Substitutions in an antibody Fv modelled against a bacterial thioredoxin-like fold protein

Target, a thioredoxin-like fold domain-containing protein or one domain of it: MSAGVEILIIESVEPCEQCLRAREVARLVAEKYDGVTVRVISVLDEEADRFGVVMTPTVVVNGVIISVRRAPDPERLERLVRQRLGGVGQ

Starting Fv: VH: QVQLVQSGAEVKKPGSSVKVSCKASGGTFIEYIISWVRQAPGQGLEWMGGILPIAEYVNYAQKFQGRVTITADESTSTAYMELSSLRSEDTAVYYCARGFQGPYPGTLAYWGRGTLVTVSS VL: DIQMTQSPSTLSASVGDRVTITCRASEGIYNNLAWYQQKPGKAPKLLIYKADTLESGVPSRFSGSRSGTEFTLTISSLQPDDFATYYCQQSYNGYSTFGGGTKVEIK

Backbone model:
Amino acid sequence: MSAGVEILIIESVEPCEQCLRAREVARLVAEKYDGVTVRVISVLDEEADRFGVVMTPTVVVNGVIISVRRAPDPERLERLVRQRLGGVGQ
Amino acid sequence: QVQLVQSGAEVKKPGSSVKVSCKASGGTFIEYIISWVRQAPGQGLEWMGGILPIAEYVNYAQKFQGRVTITADESTSTAYMELSSLRSEDTAVYYCARGFQGPYPGTLAYWGRGTLVTVSS
Amino acid sequence: DIQMTQSPSTLSASVGDRVTITCRASEGIYNNLAWYQQKPGKAPKLLIYKADTLESGVPSRFSGSRSGTEFTLTISSLQPDDFATYYCQQSYNGYSTFGGGTKVEIK
Repeated sequence: MSAGVEILIIESVEPCEQCLRAREVARLVAEKYDGVTVRVISVLDEEADRFGVVMTPTVVVNGVIISVRRAPDPERLERLVRQRLGGVGQ
Repeated sequence: QVQLVQSGAEVKKPGSSVKVSCKASGGTFIEYIISWVRQAPGQGLEWMGGILPIAEYVNYAQKFQGRVTITADESTSTAYMELSSLRSEDTAVYYCARGFQGPYPGTLAYWGRGTLVTVSS
Repeated sequence: DIQMTQSPSTLSASVGDRVTITCRASEGIYNNLAWYQQKPGKAPKLLIYKADTLESGVPSRFSGSRSGTEFTLTISSLQPDDFATYYCQQSYNGYSTFGGGTKVEIK
């Protein structure tokens, strides 16, 4: 079993433009690398409560908030994901 | 070991500005919220604002909106709080504090020792 | 801003007493509530987060609970080290607010 990276997107009940953009950015990064999953939840989900945010989209990578109120920069998200996948041997 | 080292005490005149620094160690600096909390003599705790550098995200308490600026410098792992248009009522100990990585990120698990700012004519 | 109403402001108690401190949020904050202890001249110390989870190293006589927007800190049997001021803190929606504090004094 390999360690994985989860990209969690917390979005509004009716996904906003930036929420849809966040999904697309995450999908593109997840297609490039094995072991990356994307999960989308609503700001109303109990799981979202523990981050204490109502601003959407909020993007979380392996528990770390990396973007709020807007889609993350694609290059930045990719770097963060690679870092977490490739933490071995760095 | 998490450490938050704050700049030293300052004496300021009314109408001037103060900028307090908070150098953080332990963990990856940009992934934590650094918050600023003040406490006037004999008074309670008052949240001023916080910054999450990785997300380029800064929030301020409504009371301080327009007078406070919170910034972070990743290269030195240092957060700053600048308060302008100082009044005698701004005399307080100013704390920086660091949250958790991940869930409940606004919880203040680690605190600096505080920086006394005295505003006197 | 979400207001946190903390009561009582001052509480006199003896060693061994059960002490209860209450905070009420003006809006729903879910479990985004923490409790801090502060002694004179010192920075606050985290006791409880997530409404009911003890921070590492905090004695088990401290506990937290939530009922709706009302949150309670309980000290089951007060010890000499527990005479201090206690604050609640909400950190929901990217902002934070402290309660007014409760000073626990020797009766």

Residues are numbered sequentially along each chain, and binder residues are marked VH or VL. All structures and binding effects described here were computed, not measured.

In the starting model, CDR-H2 lay against the target's V64–V68 strand and reached target M55, R70, R76 and L80. VH E31 formed a salt bridge with target R84. CDR-H3 met target R50, F51, G63 and V64, while CDR-L1 and CDR-L3 covered target D49, G52 and V54. Each design was made from, and compared with, the best so far, called the working design.

With VH Y104→L/VL Y30→W, predicted binding strength was lower than for the starting design, which was kept. In CDR-H3, the tyrosine had packed against target R50 and shared a backbone hydrogen bond with it, whereas leucine only grazed it. Tryptophan in CDR-L1 still packed on target D49. Packing of VH P105 on target F51 and of VL Y92 on target G52 also disappeared. The R50 loss was a plausible cause, though neither substitution was tested alone.

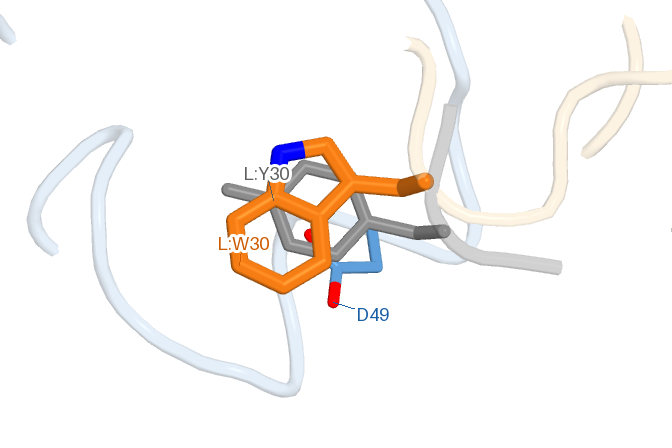
VL Y30→W beside target D49, with the old side chain gray, the new one orange and the target blue. Throughout, dashed lines are the polar contacts of just the one model drawn; some don't hold up in repeat predictions, and the text doesn't count them.

When VH P103→T/Y104→H was applied, computed binding was about unchanged, and the pair was not adopted. Threonine traded proline's packing on target R50 and F51 for a hydrogen bond to the R50 backbone. Histidine kept tyrosine's contacts, added another such bond and packed on target G52. These gains may have been offset by losses between VH P105 and target F51, VL N32 and target D49, and VL Y92 and target G52.

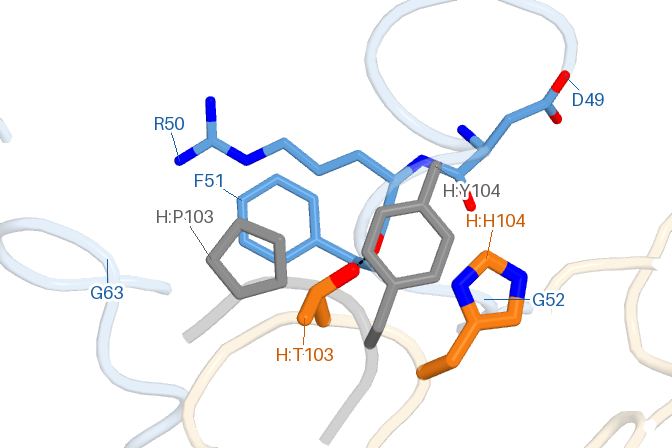
VH P103→T/Y104→H with target D49, R50, F51, G52 and G63.

The binder bearing VH P103→E/VL Y30→S was predicted to hold the target better and became the working design. Glutamate preserved the packing on target R50 and F51 and added a salt bridge to R50. Serine still packed on target D49 and also hydrogen-bonded to it, although VL Y92 stopped packing on target G52. Both new side chains complemented a charged partner, but their shares of the gain could not be separated.

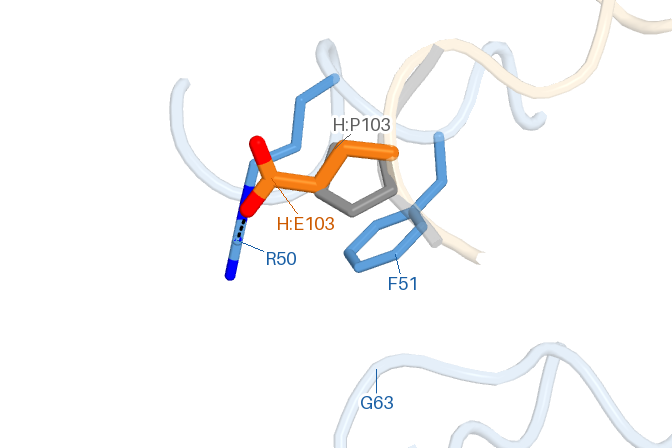
VH P103→E with target R50, F51 and G63.

In the model, VH Y104→T left the binder worse at binding and was dropped. Threonine retained the backbone hydrogen bond with target R50 but lost the packing. An aromatic ring can lie along an arginine side chain, and threonine was probably too short to do so.

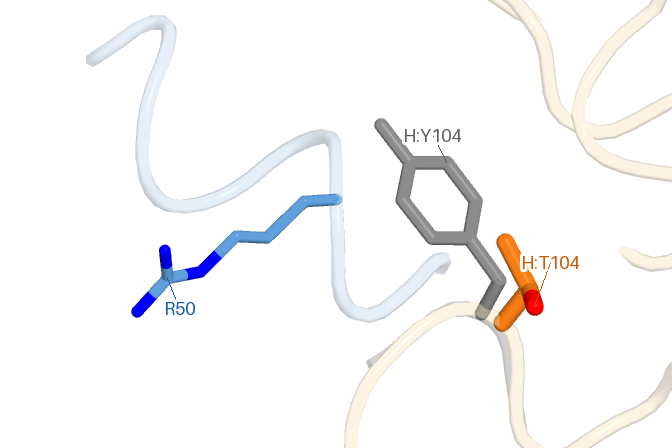
VH Y104→T beside target R50.

Predicted binding for VH Y57→R/VL Y92→A fell far below that of the working design, which stayed in place. Arginine in CDR-H2 kept tyrosine's packing on target V68 but lost M55, and a new contact between VH A55 and target I66 did not compensate. In CDR-L3, light contact with target D49 and G52 shrank to G52 alone. Placing a charge by a hydrophobic patch may have contributed, as may removing two rings.

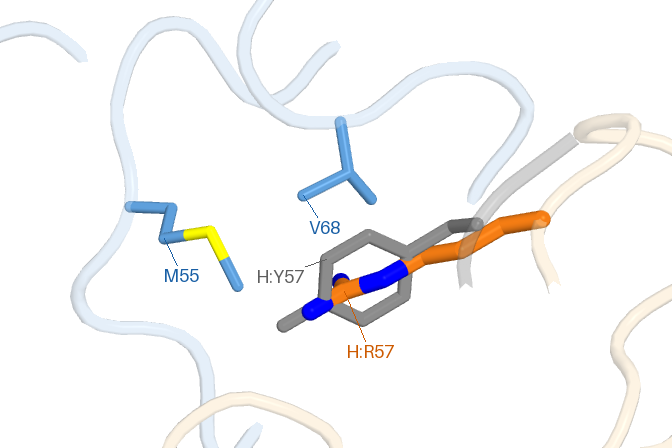
VH Y57→R with target M55 and V68.

Applying VH A55→I/E103→L/VL G94→Y weakened modelled binding greatly, and the set was rejected. No reliable pose emerged, so new contacts could not be assigned. The original residues had supplied packing on target S67, the R50 salt bridge and a backbone hydrogen bond with target G52, respectively. Crowding at the two small positions and loss of the charge were both possible causes.

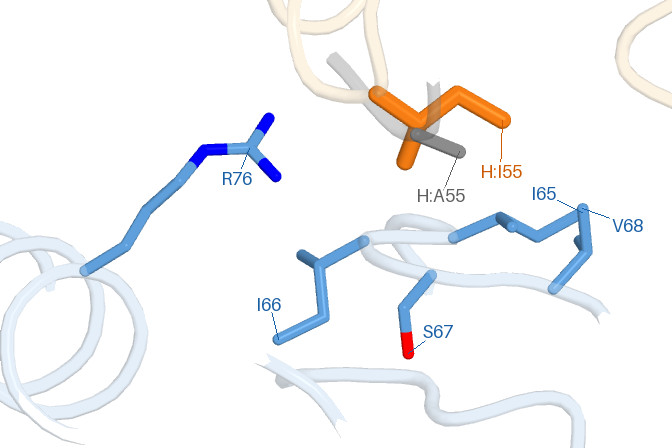
VH A55→I with target I65, I66, S67, V68 and R76.

The VH Y57→V variant was expected to bind less well than the working design and was set aside. Valine packed on target V68 but no longer on M55, while VL N93 gained a hydrogen bond to the target V54 backbone. Hydrophobicity alone thus seemed insufficient without the reach of the ring.

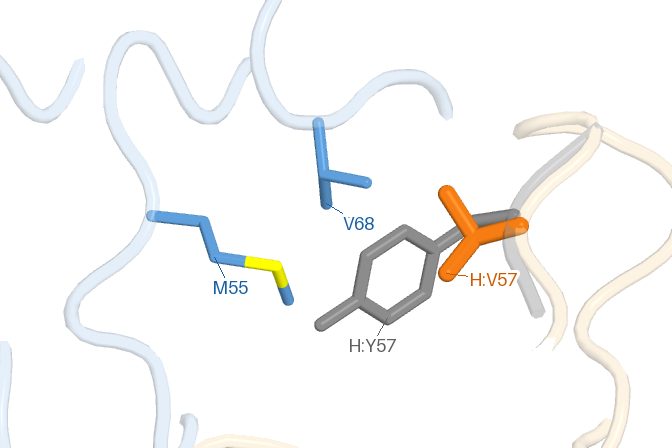
VH Y57→V with target M55 and V68.

VH G102→K improved predicted binding and was carried forward. In the working design, this CDR-H3 glycine had only brushed target F51, G63, V64 and I65. Lysine packed on G63 and V64 and hydrogen-bonded to the backbone of target N62. Its long aliphatic stem and polar tip appeared to suit a surface offering both nonpolar contact and exposed backbone.

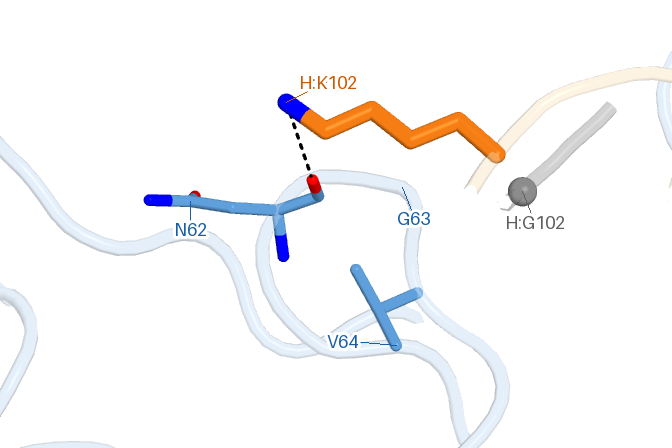
VH G102→K with target N62, G63 and V64.

Computed binding strength for VH Y104→S was far lower than for the working design, so tyrosine was retained. Like threonine, serine preserved the backbone hydrogen bond with target R50 and gave up the packing. This again suggested that the backbone bond could not substitute for the ring.

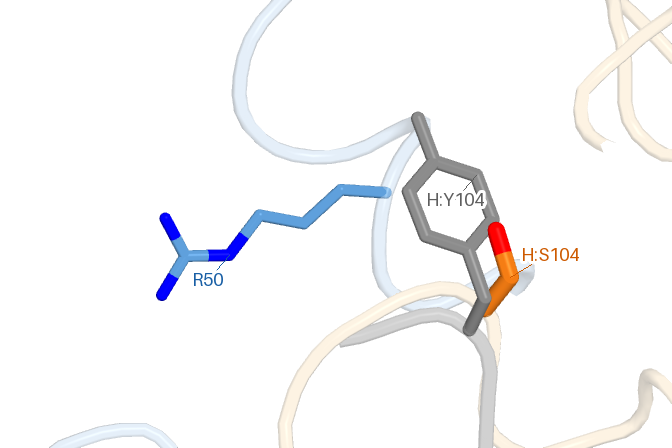
VH Y104→S beside target R50.

When VH Y104→D/VL S30→H/Y92→D was introduced, predicted binding dropped sharply, and the working design stood. Aspartate at VH 104 made only slight contact with target R50, despite their opposite charges. Histidine reproduced serine's contacts with target D49, but aspartate at VL 92 lost the packing on target V54. VH K102 also lost its contacts with target N62 and V64, so no single cause could be identified.

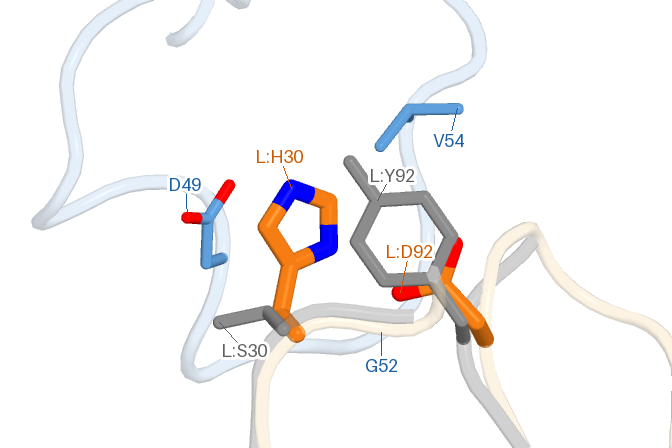
VL S30→H/Y92→D with target D49, G52 and V54.

The binder carrying VH L52→G/Y57→N was predicted to bind far worse and was discarded. The model could not place it with confidence. Leucine had packed on target I65 and tyrosine on target V68, so the pair probably stripped CDR-H2 of much of its nonpolar contact with that strand.

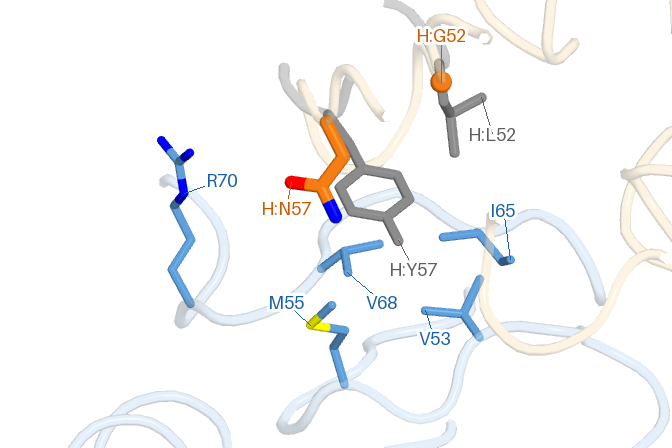
VH L52→G/Y57→N laid onto the earlier design's pose, with target V53, M55, I65, V68 and R70.

In the model, VH I54→V/Y104→R left binding much poorer and was not kept. Again the pose was uncertain. Isoleucine in CDR-H2 had packed between target I66 and L80, which the shorter valine might fill less well. Arginine at VH 104 could have repelled target R50, but neither explanation could be checked.

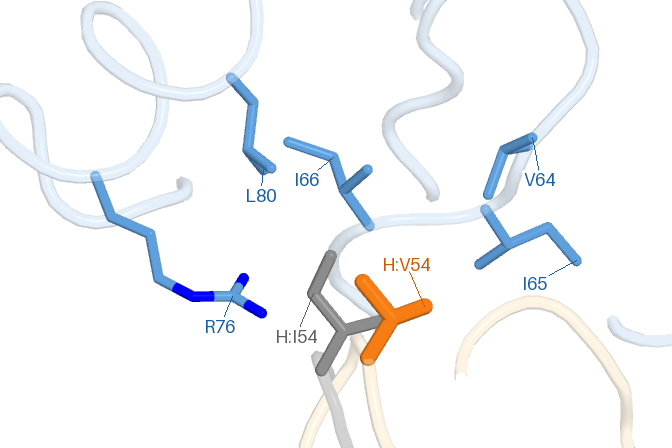
VH I54→V with target V64, I65, I66, R76 and L80.

Predicted binding for VH Q101→R/VL N32→L was below that of the working design, and both were dropped. Arginine in CDR-H3 packed on target V64 as glutamine had. Leucine in CDR-L1 exchanged a hydrogen bond to the target D49 backbone for packing on D49 and G52. That polar bond may have been worth more than the packing, although the added charge could also have mattered.

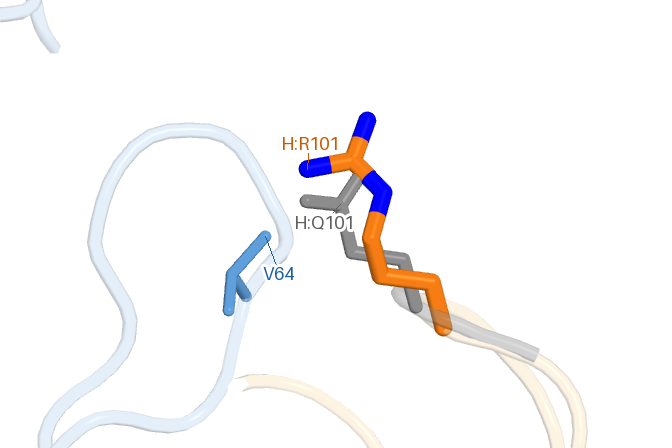
VH Q101→R beside target V64.

With VH I30→W/VL S91→F applied, modelled binding weakened, and the working design was unchanged. Tryptophan in CDR-H1 grazed target R76, where isoleucine had made no steady contact. Phenylalanine in CDR-L3 packed on target G52, which serine had only brushed. Contact increased, so it did not explain the decline.

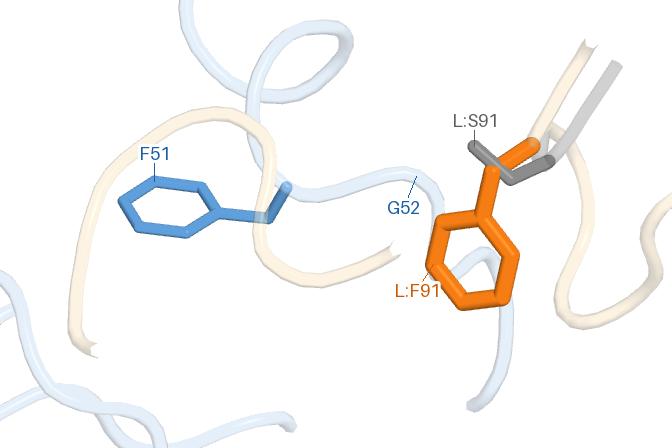
VL S91→F with target F51 and G52.

The binder bearing VH Y32→H/A109→E/VL I29→V was predicted to bind better and became the working design. These positions, in CDR-H1, CDR-H3 and CDR-L1, made no steady target contact before or after. The contacts therefore left the gain unexplained; an indirect effect on loop shape or overall charge was possible.

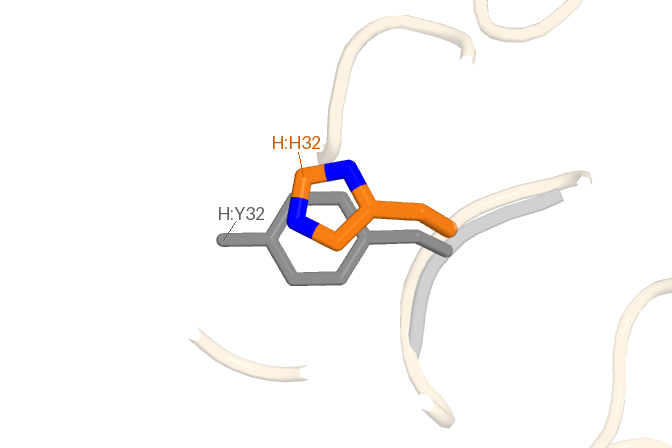
VH Y32→H, with no target residue close enough to be drawn.

VH Y57→T left the modelled binder worse at binding and was not adopted. Tyrosine had by now spanned target V53, M55 and V68, whereas threonine only skimmed V68 and R69. The salt bridge from VH E103 to target R50 was also lost, while VL N93 gained a backbone hydrogen bond with target G52. As with valine, a short side chain seemed unable to cover the patch.

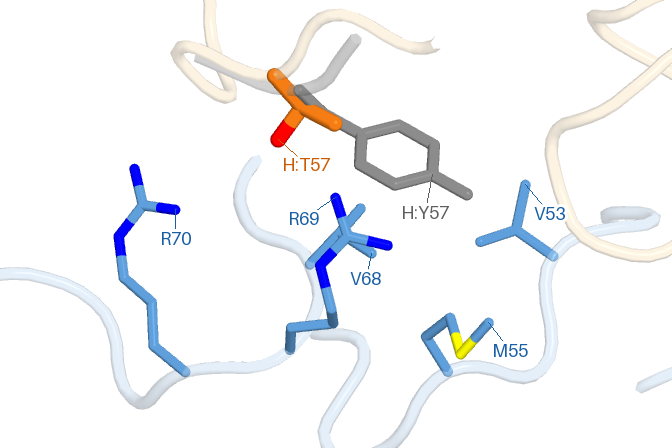
VH Y57→T with target V53, M55, V68, R69 and R70.

Computed binding strength for VL Y92→M was lower than for the working design, which was retained. Tyrosine had packed on target D49 and V54, while methionine made only glancing contact with D49 and G52. The flexible chain apparently did not replace the ring's broad surface.

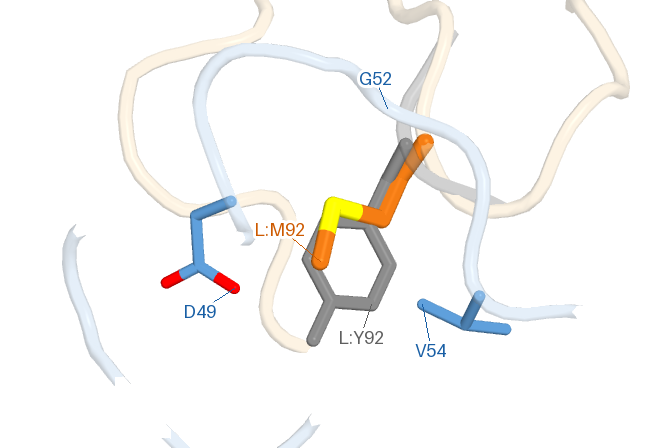
VL Y92→M with target D49, G52 and V54.

The best design overall carried VH Y32→H/G102→K/P103→E/A109→E and VL I29→V/Y30→S. It was predicted to bind far better than the start, with a confidently modelled interface.

Final Fv: VH: QVQLVQSGAEVKKPGSSVKVSCKASGGTFIEHIISWVRQAPGQGLEWMGGILPIAEYVNYAQKFQGRVTITADESTSTAYMELSSLRSEDTAVYYCARGFQKEYPGTLEYWGRGTLVTVSS VL: DIQMTQSPSTLSASVGDRVTITCRASEGVSNNLAWYQQKPGKAPKLLIYKADTLESGVPSRFSGSRSGTEFTLTISSLQPDDFATYYCQQSYNGYSTFGGGTKVEIK

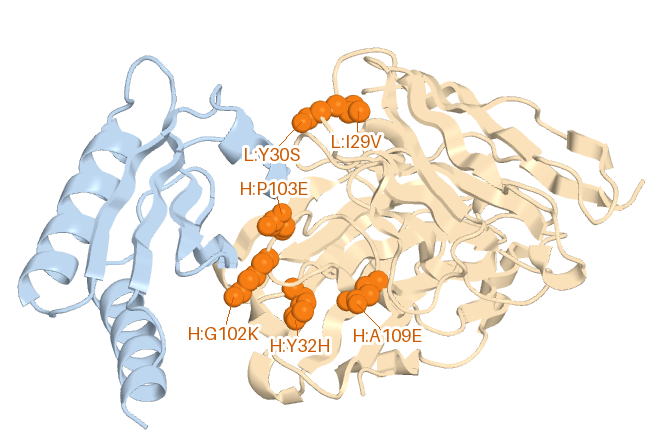
The final complex, with the target pale blue, the binder pale orange and side chains that differ from the start as orange spheres.

The predictions favored rings at three positions: VH Y104 against target R50, VH Y57 across target V53, M55 and V68, and VL Y92 against target D49 and V54. Histidine at VH 104 appeared tolerable in one paired design. They also favored the long, polar-tipped VH K102 at target N62–V64 and, as a pair, acidic VH E103 at target R50 with the small hydrogen-bond donor VL S30 at target D49.

With less direct evidence, they supported keeping hydrophobic VH L52 and I54 against target I65, I66 and L80, small residues at VH 55 and VL 94, and polar VL N32. The salt bridges from VH E31 and E56 to target R84 and R70 persisted but were never tested. The models chiefly disfavored replacing the three rings with short, flexible or charged side chains, and added bulk at the interface margin brought no predicted benefit in the VH 30/VL 91 pair.